Tuning a nanobody against an NADPH-dependent FMN reductase-like protein

The starting design is a 124-residue nanobody that sits with its CDR2 and CDR3 loops against a helix and a neighbouring strand of its target, an NADPH-dependent FMN reductase-like domain-containing protein from Pseudomonadota. All structures and binding changes described here are computed predictions, unconfirmed by measurement.

Target sequence: MNITIILGSVRQPSLTRTLAHCLADCLLMRDASLNWVDLREQPLPIVDPDYHSHVEDNPSAAVRQFIKKIAAADGVILASPLYQGSYSGVLKNALDHLTYDAFLRKPIGLISHGSTVQKCAQPCEHLLPVVRTLYGYPLQCQVTSAKQDFASDDEGRTWKIISEEVRERCERLADEMCEFLNQKREIIG

Starting nanobody: QVQLQESGGGLVQAGGSLRLSCAASGRTFSIRSMGWFRQAPGKEREFVAAILLVDGYSYDADSVKGRFAISRDNAKNTVYLQMNSLKPEDTAVYYCAALNEMRINFSEREADYWGQGTQVTVSS

Residues are numbered sequentially along each chain, without an antibody numbering scheme. The target's helix presents Arg17, His21, Ala24, Asp25 and Leu28, while its strand carries Ser33, Leu34, Asn35, Trp36 and Asp38. The binder's CDR2 lies mostly over the helix, and CDR3 follows the strand. Each variant is built on the current lead, the best design so far, and compared with it.

The first variant combines R32K and Y59W. The binder's Arg32, in CDR1, has no lasting target contact, while Tyr59, in CDR2, rests on the target's Leu28. The pair may render the binder more potent in the prediction, and this variant becomes the lead. Lys32 stays clear of the target, but Trp59 reaches Asp25 and Met29 as well as Leu28. The binder's Ile104 also gains a backbone hydrogen bond to the target's Leu34, though Asn105 loses its own bond to that residue. The larger ring plausibly covers more of the helix, but neither mutation is tested alone.

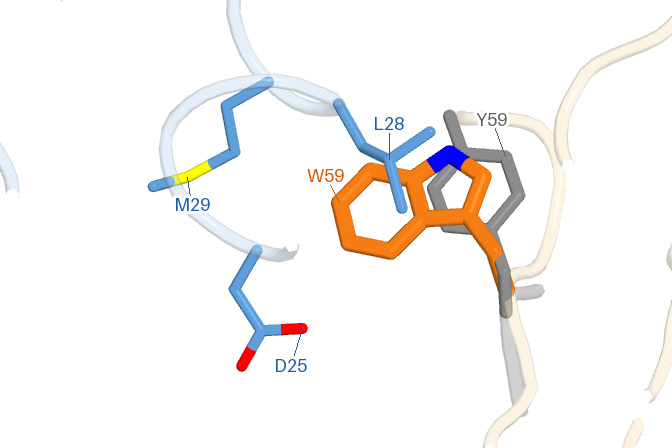
Y59W beside the target's Asp25, Leu28 and Met29, with the old side chain gray, the new one orange and target residues blue. Dashes in these pictures mark polar contacts in a single prediction; the text follows the consensus of the predictions, so the two can differ.

Next come Y57L and N105I. Tyr57, in CDR2, lies against the target's His21, Ala24, Asp25, Leu28 and Trp36 and hydrogen-bonds to Asp25. Asn105, in CDR3, touches Leu28 and hydrogen-bonds to Ala32 and Ser33. The result is likely a far poorer binder than the current lead. No reliable pose emerges, so new contacts cannot be read. Both replacements remove polar side-chain groups, and leucine also lacks tyrosine's flat ring.

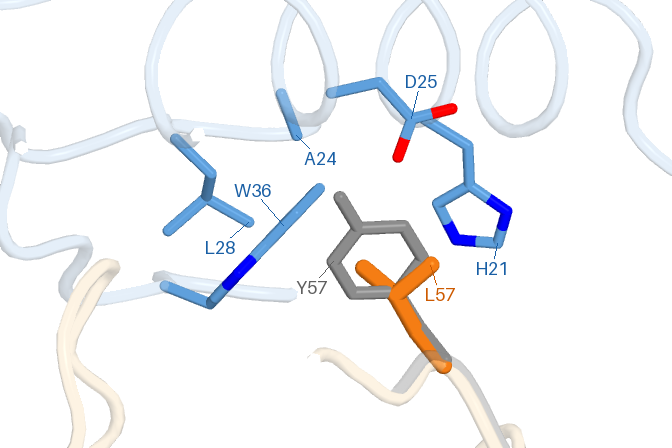
Y57L overlaid on the lead's pose, with the target's His21, Ala24, Asp25, Leu28 and Trp36.

F29D changes a CDR1 residue with no persistent target contact, and V54S changes a CDR2 residue that leans on the target's Glu41. Following these mutations, the target is predicted to be bound better, and both are kept. Asp29 remains off the interface, and Ser54 still meets Glu41. A small polar group may suit this exposed edge, but the contacts do not explain the gain: the one addition is a potentially unfavourable approach of the binder's Asp55 to the target's Asp38.

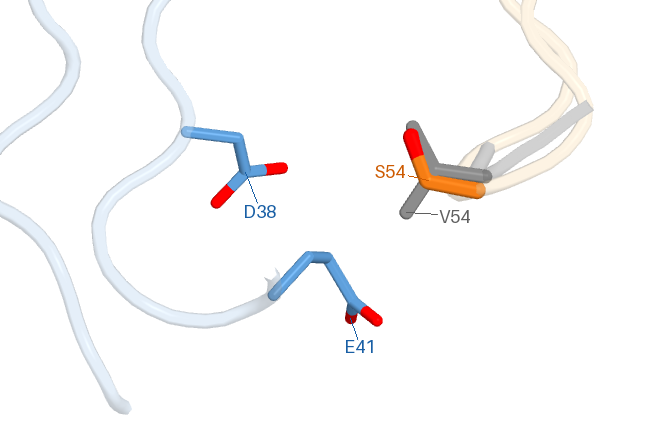
V54S with the target's Asp38 and Glu41.

L52I, Y57L and E101L are tried together. Leu52, in CDR2, sits against the target's Trp36, Tyr57 holds its place on the helix, and Glu101, in CDR3, only grazes Asn35 and Lys69. The trio leaves the binder much weaker in the model, with no dependable placement. Leucine at 57 has now featured in two such variants with different partners, which casts suspicion on the loss of tyrosine.

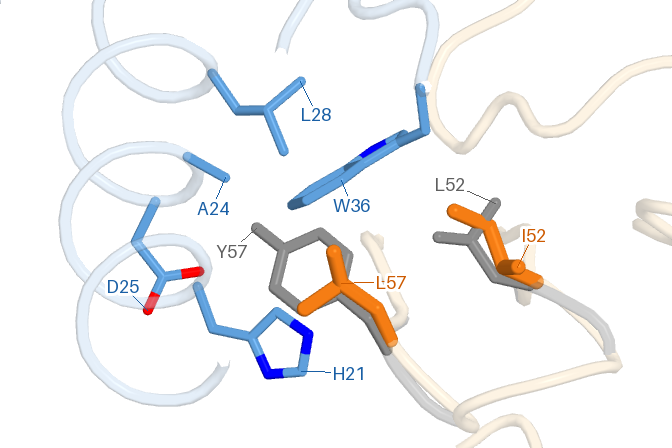
Y57L and L52I overlaid on the lead's pose, near the target's His21, Asp25, Leu28 and Trp36.

M102A, R103I and N105G all fall in CDR3. Met102 pairs its backbone with the target's Trp36 and touches Trp36, Asp38 and Gln42. Arg103 hydrogen-bonds to Ser33 and lies against Asn35, while Asn105 contacts Leu28, Ala32 and Ser33. The set may make the binder more potent, by prediction, and gives the new lead.

Ala102 keeps the backbone bond and the Trp36 contact, whereas Ile103 and Gly105 only skim the target. Elsewhere, the binder's Glu101 forms a salt bridge with Lys69 and Ile104 settles against Leu34, although Tyr57 gives up Trp36 and Trp59 retains only Leu28. Smaller side chains may let the loop seat itself better along the strand, but the credit belongs to the three mutations jointly.

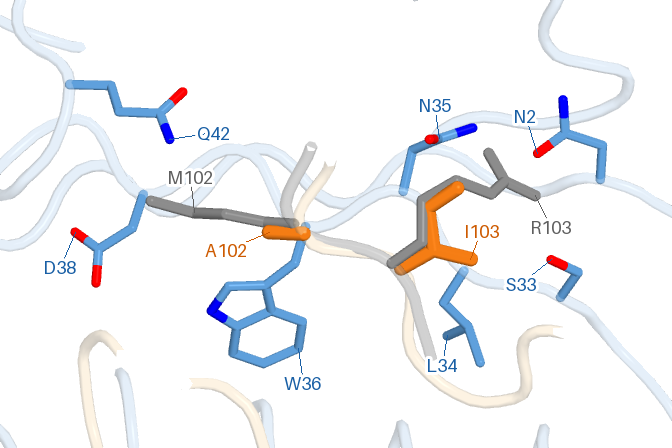
M102A and R103I along the target's Ser33, Leu34, Asn35, Trp36, Asp38 and Gln42.

Y57T is paired with I103H. Tyr57 now covers the target's His21, Ala24, Asp25 and Leu28 and hydrogen-bonds to Asp25, while Ile103 brushes Ser33, Leu34 and Asn35. This variant is expected to bind far more poorly, and the model cannot place it with confidence. Threonine retains a hydroxyl, but is probably too short to put it where tyrosine does.

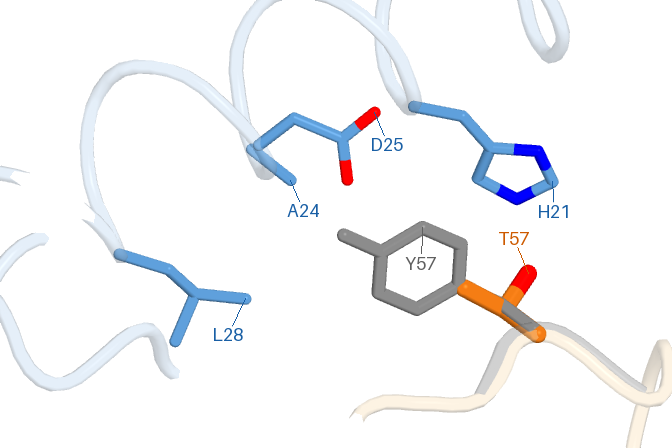
Y57T overlaid on the lead's pose, with the target's His21, Ala24, Asp25 and Leu28.

L52V, Y57W and A102P alter the binder's Tyr57 on the helix and two residues touching the target's Trp36, Leu52 and Ala102. With these in place, predicted binding is far worse and the pose is unresolved. Proline has no backbone NH to donate, which could disrupt the pairing with Trp36, and tryptophan cannot reproduce tyrosine's hydroxyl. Either could contribute, as could the shorter valine.

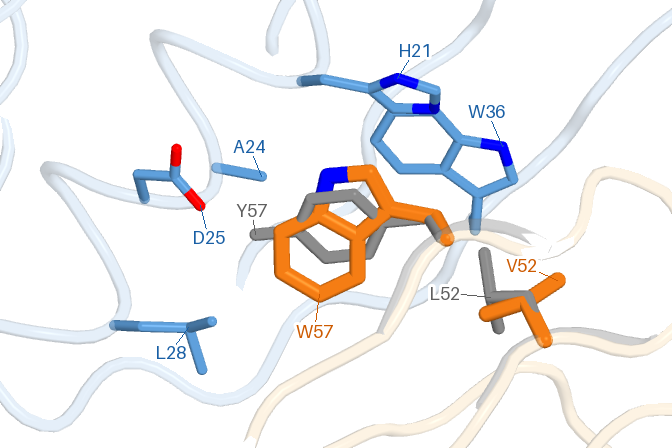
Y57W and L52V overlaid on the lead's pose, near the target's His21, Asp25, Leu28 and Trp36.

Another variant carries D55L, Y57N and G105F. Asp55, in CDR2, makes a salt bridge with the target's Arg17 and a hydrogen bond to His21. Tyr57 bonds to Asp25, and Gly105 lightly meets Leu28 and Ser33. The mutations leave a much weaker predicted binder with no credible pose. Losing a charge and a ring while adding bulk to CDR3 offers several possible causes.

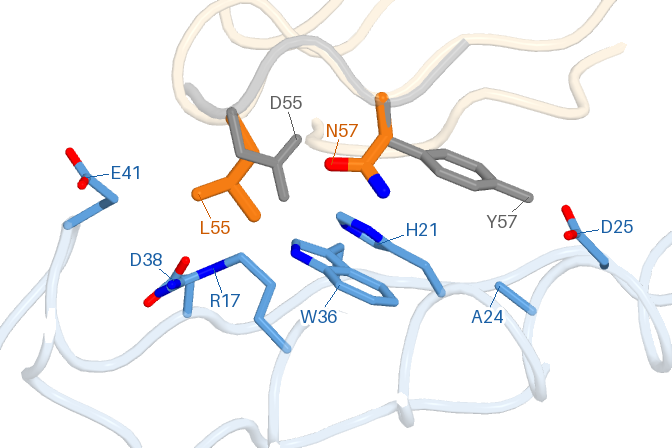
Y57N and D55L overlaid on the lead's pose, with the target's Arg17, His21, Ala24 and Asp25.

Y57T returns with I103T, again replacing the tyrosine on the target's helix and the isoleucine that skims its strand. The pair may render the binder far less potent, according to the model, which finds no settled arrangement. Since histidine and threonine at 103 give the same outcome, the shared Y57T is the simpler explanation, though both also make 103 more polar.

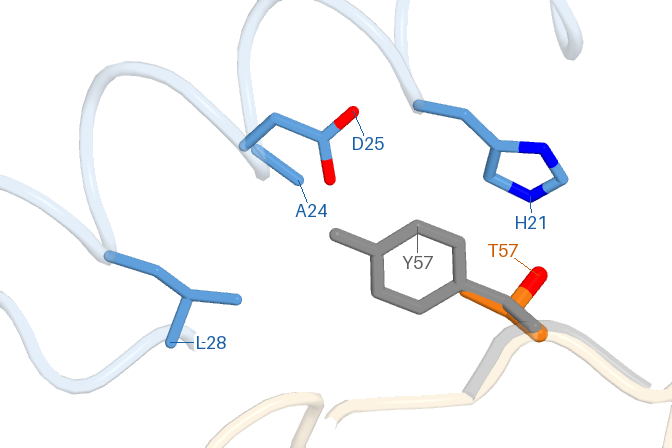
Y57T overlaid on the lead's pose, facing the target's His21, Ala24, Asp25 and Leu28.

Y57W is then combined with I104L. Tyr57 spans the target's helix from His21 to Leu28, while Ile104 nestles among Leu28, Leu34 and Trp36 and pairs its backbone with Leu34. This is likely a much poorer binder, and its position on the target is uncertain. Even with aromatic and hydrophobic character preserved, the change of shape at one or both sites appears to matter.

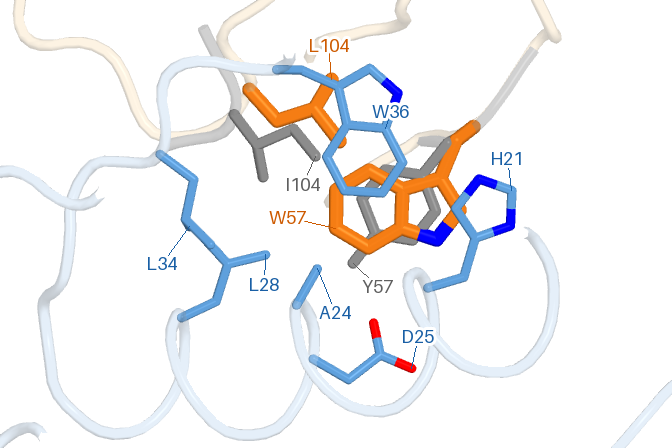
Y57W and I104L overlaid on the lead's pose, near the target's Asp25, Leu28, Leu34 and Trp36.

S54N, D55K and G105S change Ser54 beside the target's Glu41, Asp55 at Arg17 and His21, and Gly105 near Leu28 and Ser33. The target is then expected to be bound far less well, and no trustworthy pose results. Tyr57 is intact here, so the cause lies elsewhere. Lysine at 55 would turn an attraction to Arg17 into a repulsion, making it a reasonable suspect.

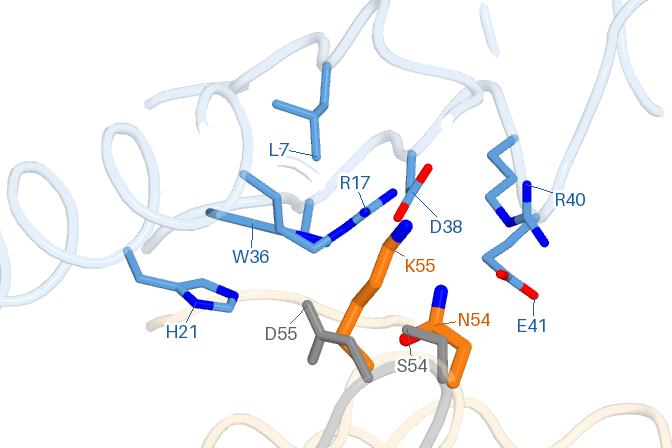
D55K and S54N overlaid on the lead's pose, with the target's Arg17, His21, Asp38 and Glu41.

Y57K, A102Q and G105D replace the tyrosine bonded to the target's Asp25, the alanine against Trp36 and the glycine by Leu28. Together they leave the binder far weaker in the prediction, without a well-defined complex. Lysine could in principle pair with Asp25, but its flexible chain is probably a poor substitute for a ring across the helix. The two enlarged CDR3 residues may add to the loss.

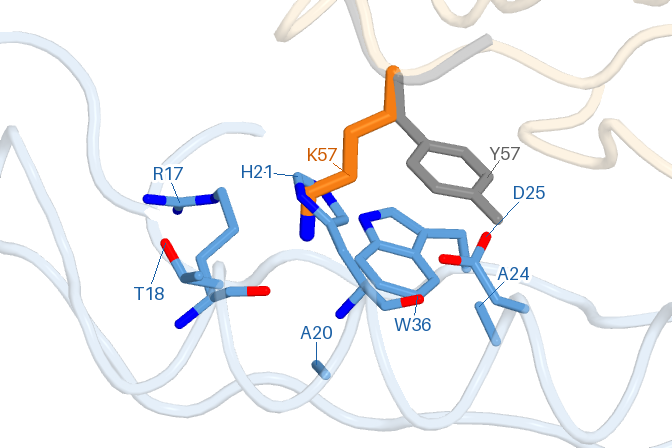
Y57K overlaid on the lead's pose, with the target's Arg17, His21, Ala24, Asp25 and Trp36.

Y57K also appears with W59F, changing both aromatic residues that lie on the target's Leu28. The model suggests this renders the binder much less potent, and again yields no firm placement. Phenylalanine resembles the tyrosine that position 59 held at the start, so the lysine at 57 is the likelier cause.

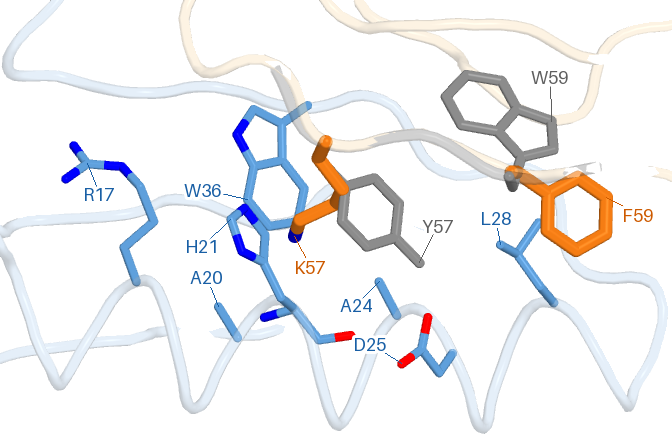
Y57K and W59F overlaid on the lead's pose, near the target's His21, Ala24, Asp25 and Leu28.

S54Y, E101Q and E110S come next. Ser54 touches the target's Glu41, Glu101 is salt-bridged to Lys69, and Glu110, in CDR3, has only fleeting contact with Ser33. The variant is likely on par with the current lead, which stays in place. Tyr54 hydrogen-bonds to Arg17, Trp36 and Asp38 and lies against these and Glu41. However, Gln101 merely grazes Asn35 and Lys69, Ser110 is out of contact, and the binder's Asp55 loses both its salt bridge to Arg17 and its closeness to Asp38. Gains and losses may simply cancel.

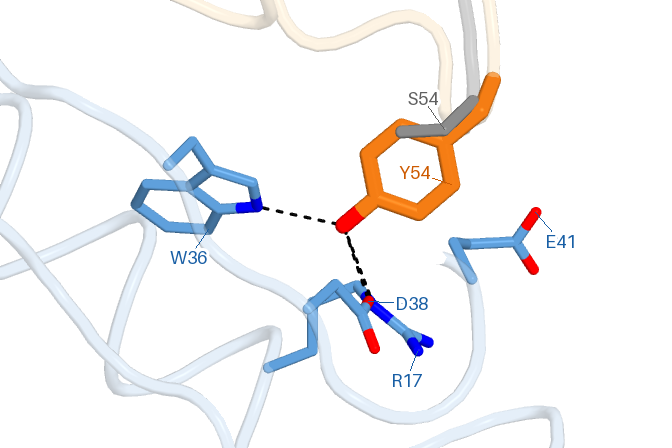
S54Y with the target's Arg17, Trp36, Asp38 and Glu41.

L52I and D55H alter the leucine on the target's Trp36 and the aspartate that engages Arg17 and His21. Following this pair, modelled binding is far worse, with no convincing pose. Histidine lacks the negative charge that complements Arg17, and isoleucine branches closer to the backbone than leucine. Their effects cannot be separated.

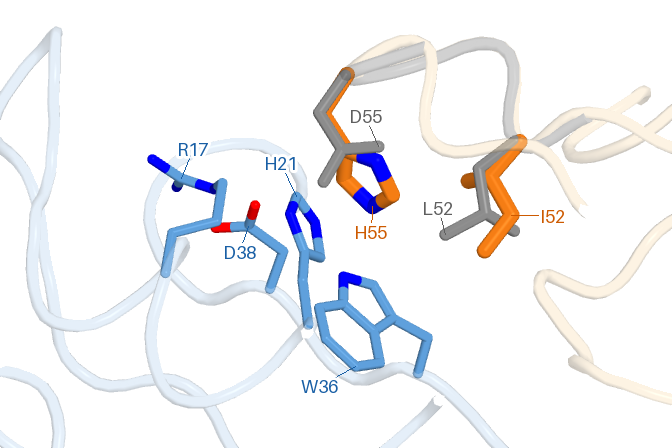
D55H and L52I overlaid on the lead's pose, with the target's Arg17, His21, Trp36 and Asp38.

D55S and E110Y change that same aspartate and the glutamate at the fringe of the target's Ser33. They leave a far weaker predicted binder that cannot be reliably positioned. Because position 110 is peripheral, Asp55 is the more probable source of the loss. Its role may extend beyond the salt bridge, since the Tyr54 variant gave up that bridge without an overall penalty.

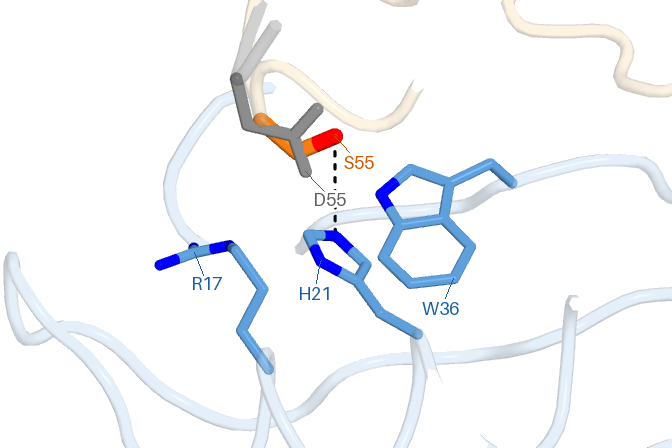
D55S with the target's Arg17, His21 and Trp36.

S54D and I103V replace the serine next to the target's Glu41 and the isoleucine that brushes Ser33 through Asn35. These may render the binder far less potent, in the prediction. The pose shifts, neither new residue holds a target contact, and the binder's Asp55 no longer rests against Arg17. An extra negative charge near the target's Asp38 and Glu41 could push the loop away, though the valine may also contribute.

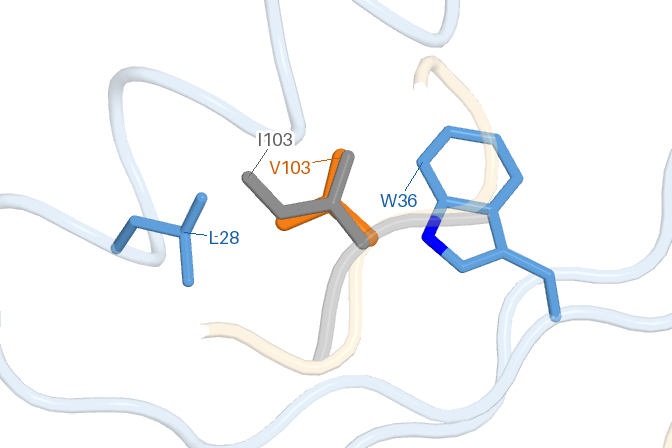
I103V near the target's Leu28 and Trp36, with the earlier binder overlaid on the new pose.

The best design overall is the fifth variant, which carries F29D, R32K, V54S, Y59W, M102A, R103I and N105G. It is predicted to bind far better than the starting design, and its interface is modelled with confidence.

Final nanobody: QVQLQESGGGLVQAGGSLRLSCAASGRTDSIKSMGWFRQAPGKEREFVAAILLSDGYSWDADSVKGRFAISRDNAKNTVYLQMNSLKPEDTAVYYCAALNEAIIGFSEREADYWGQGTQVTVSS

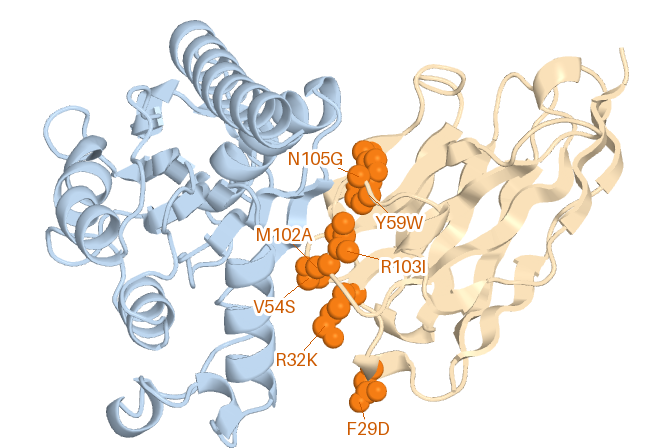
The final complex, with the target pale blue, the binder pale orange and side chains that differ from the start as orange spheres.

On the target's helix, the predictions favor tyrosine at binder position 57, lying across His21, Ala24 and Leu28 and hydrogen-bonding to Asp25, and aspartate at 55, facing Arg17 and His21. Every variant replacing either is predicted to bind far worse, although each also carries other mutations. The hydrophobic patch of Leu28, Leu34 and Trp36 is served by the binder's Leu52, Trp59 and Ile104.

Along the target's strand, the predictions favor backbone hydrogen bonds from binder positions 102 and 104, with a compact Ala102, Ile103 and Gly105 combination and Glu101 within reach of Lys69. Position 54 is more permissive, accommodating valine, serine or tyrosine in the designs modelled. They argue against a neutral or positive residue at 55, any tested substitute for Tyr57 and, more tentatively, proline at 102 or an added acid beside the target's Asp38 and Glu41.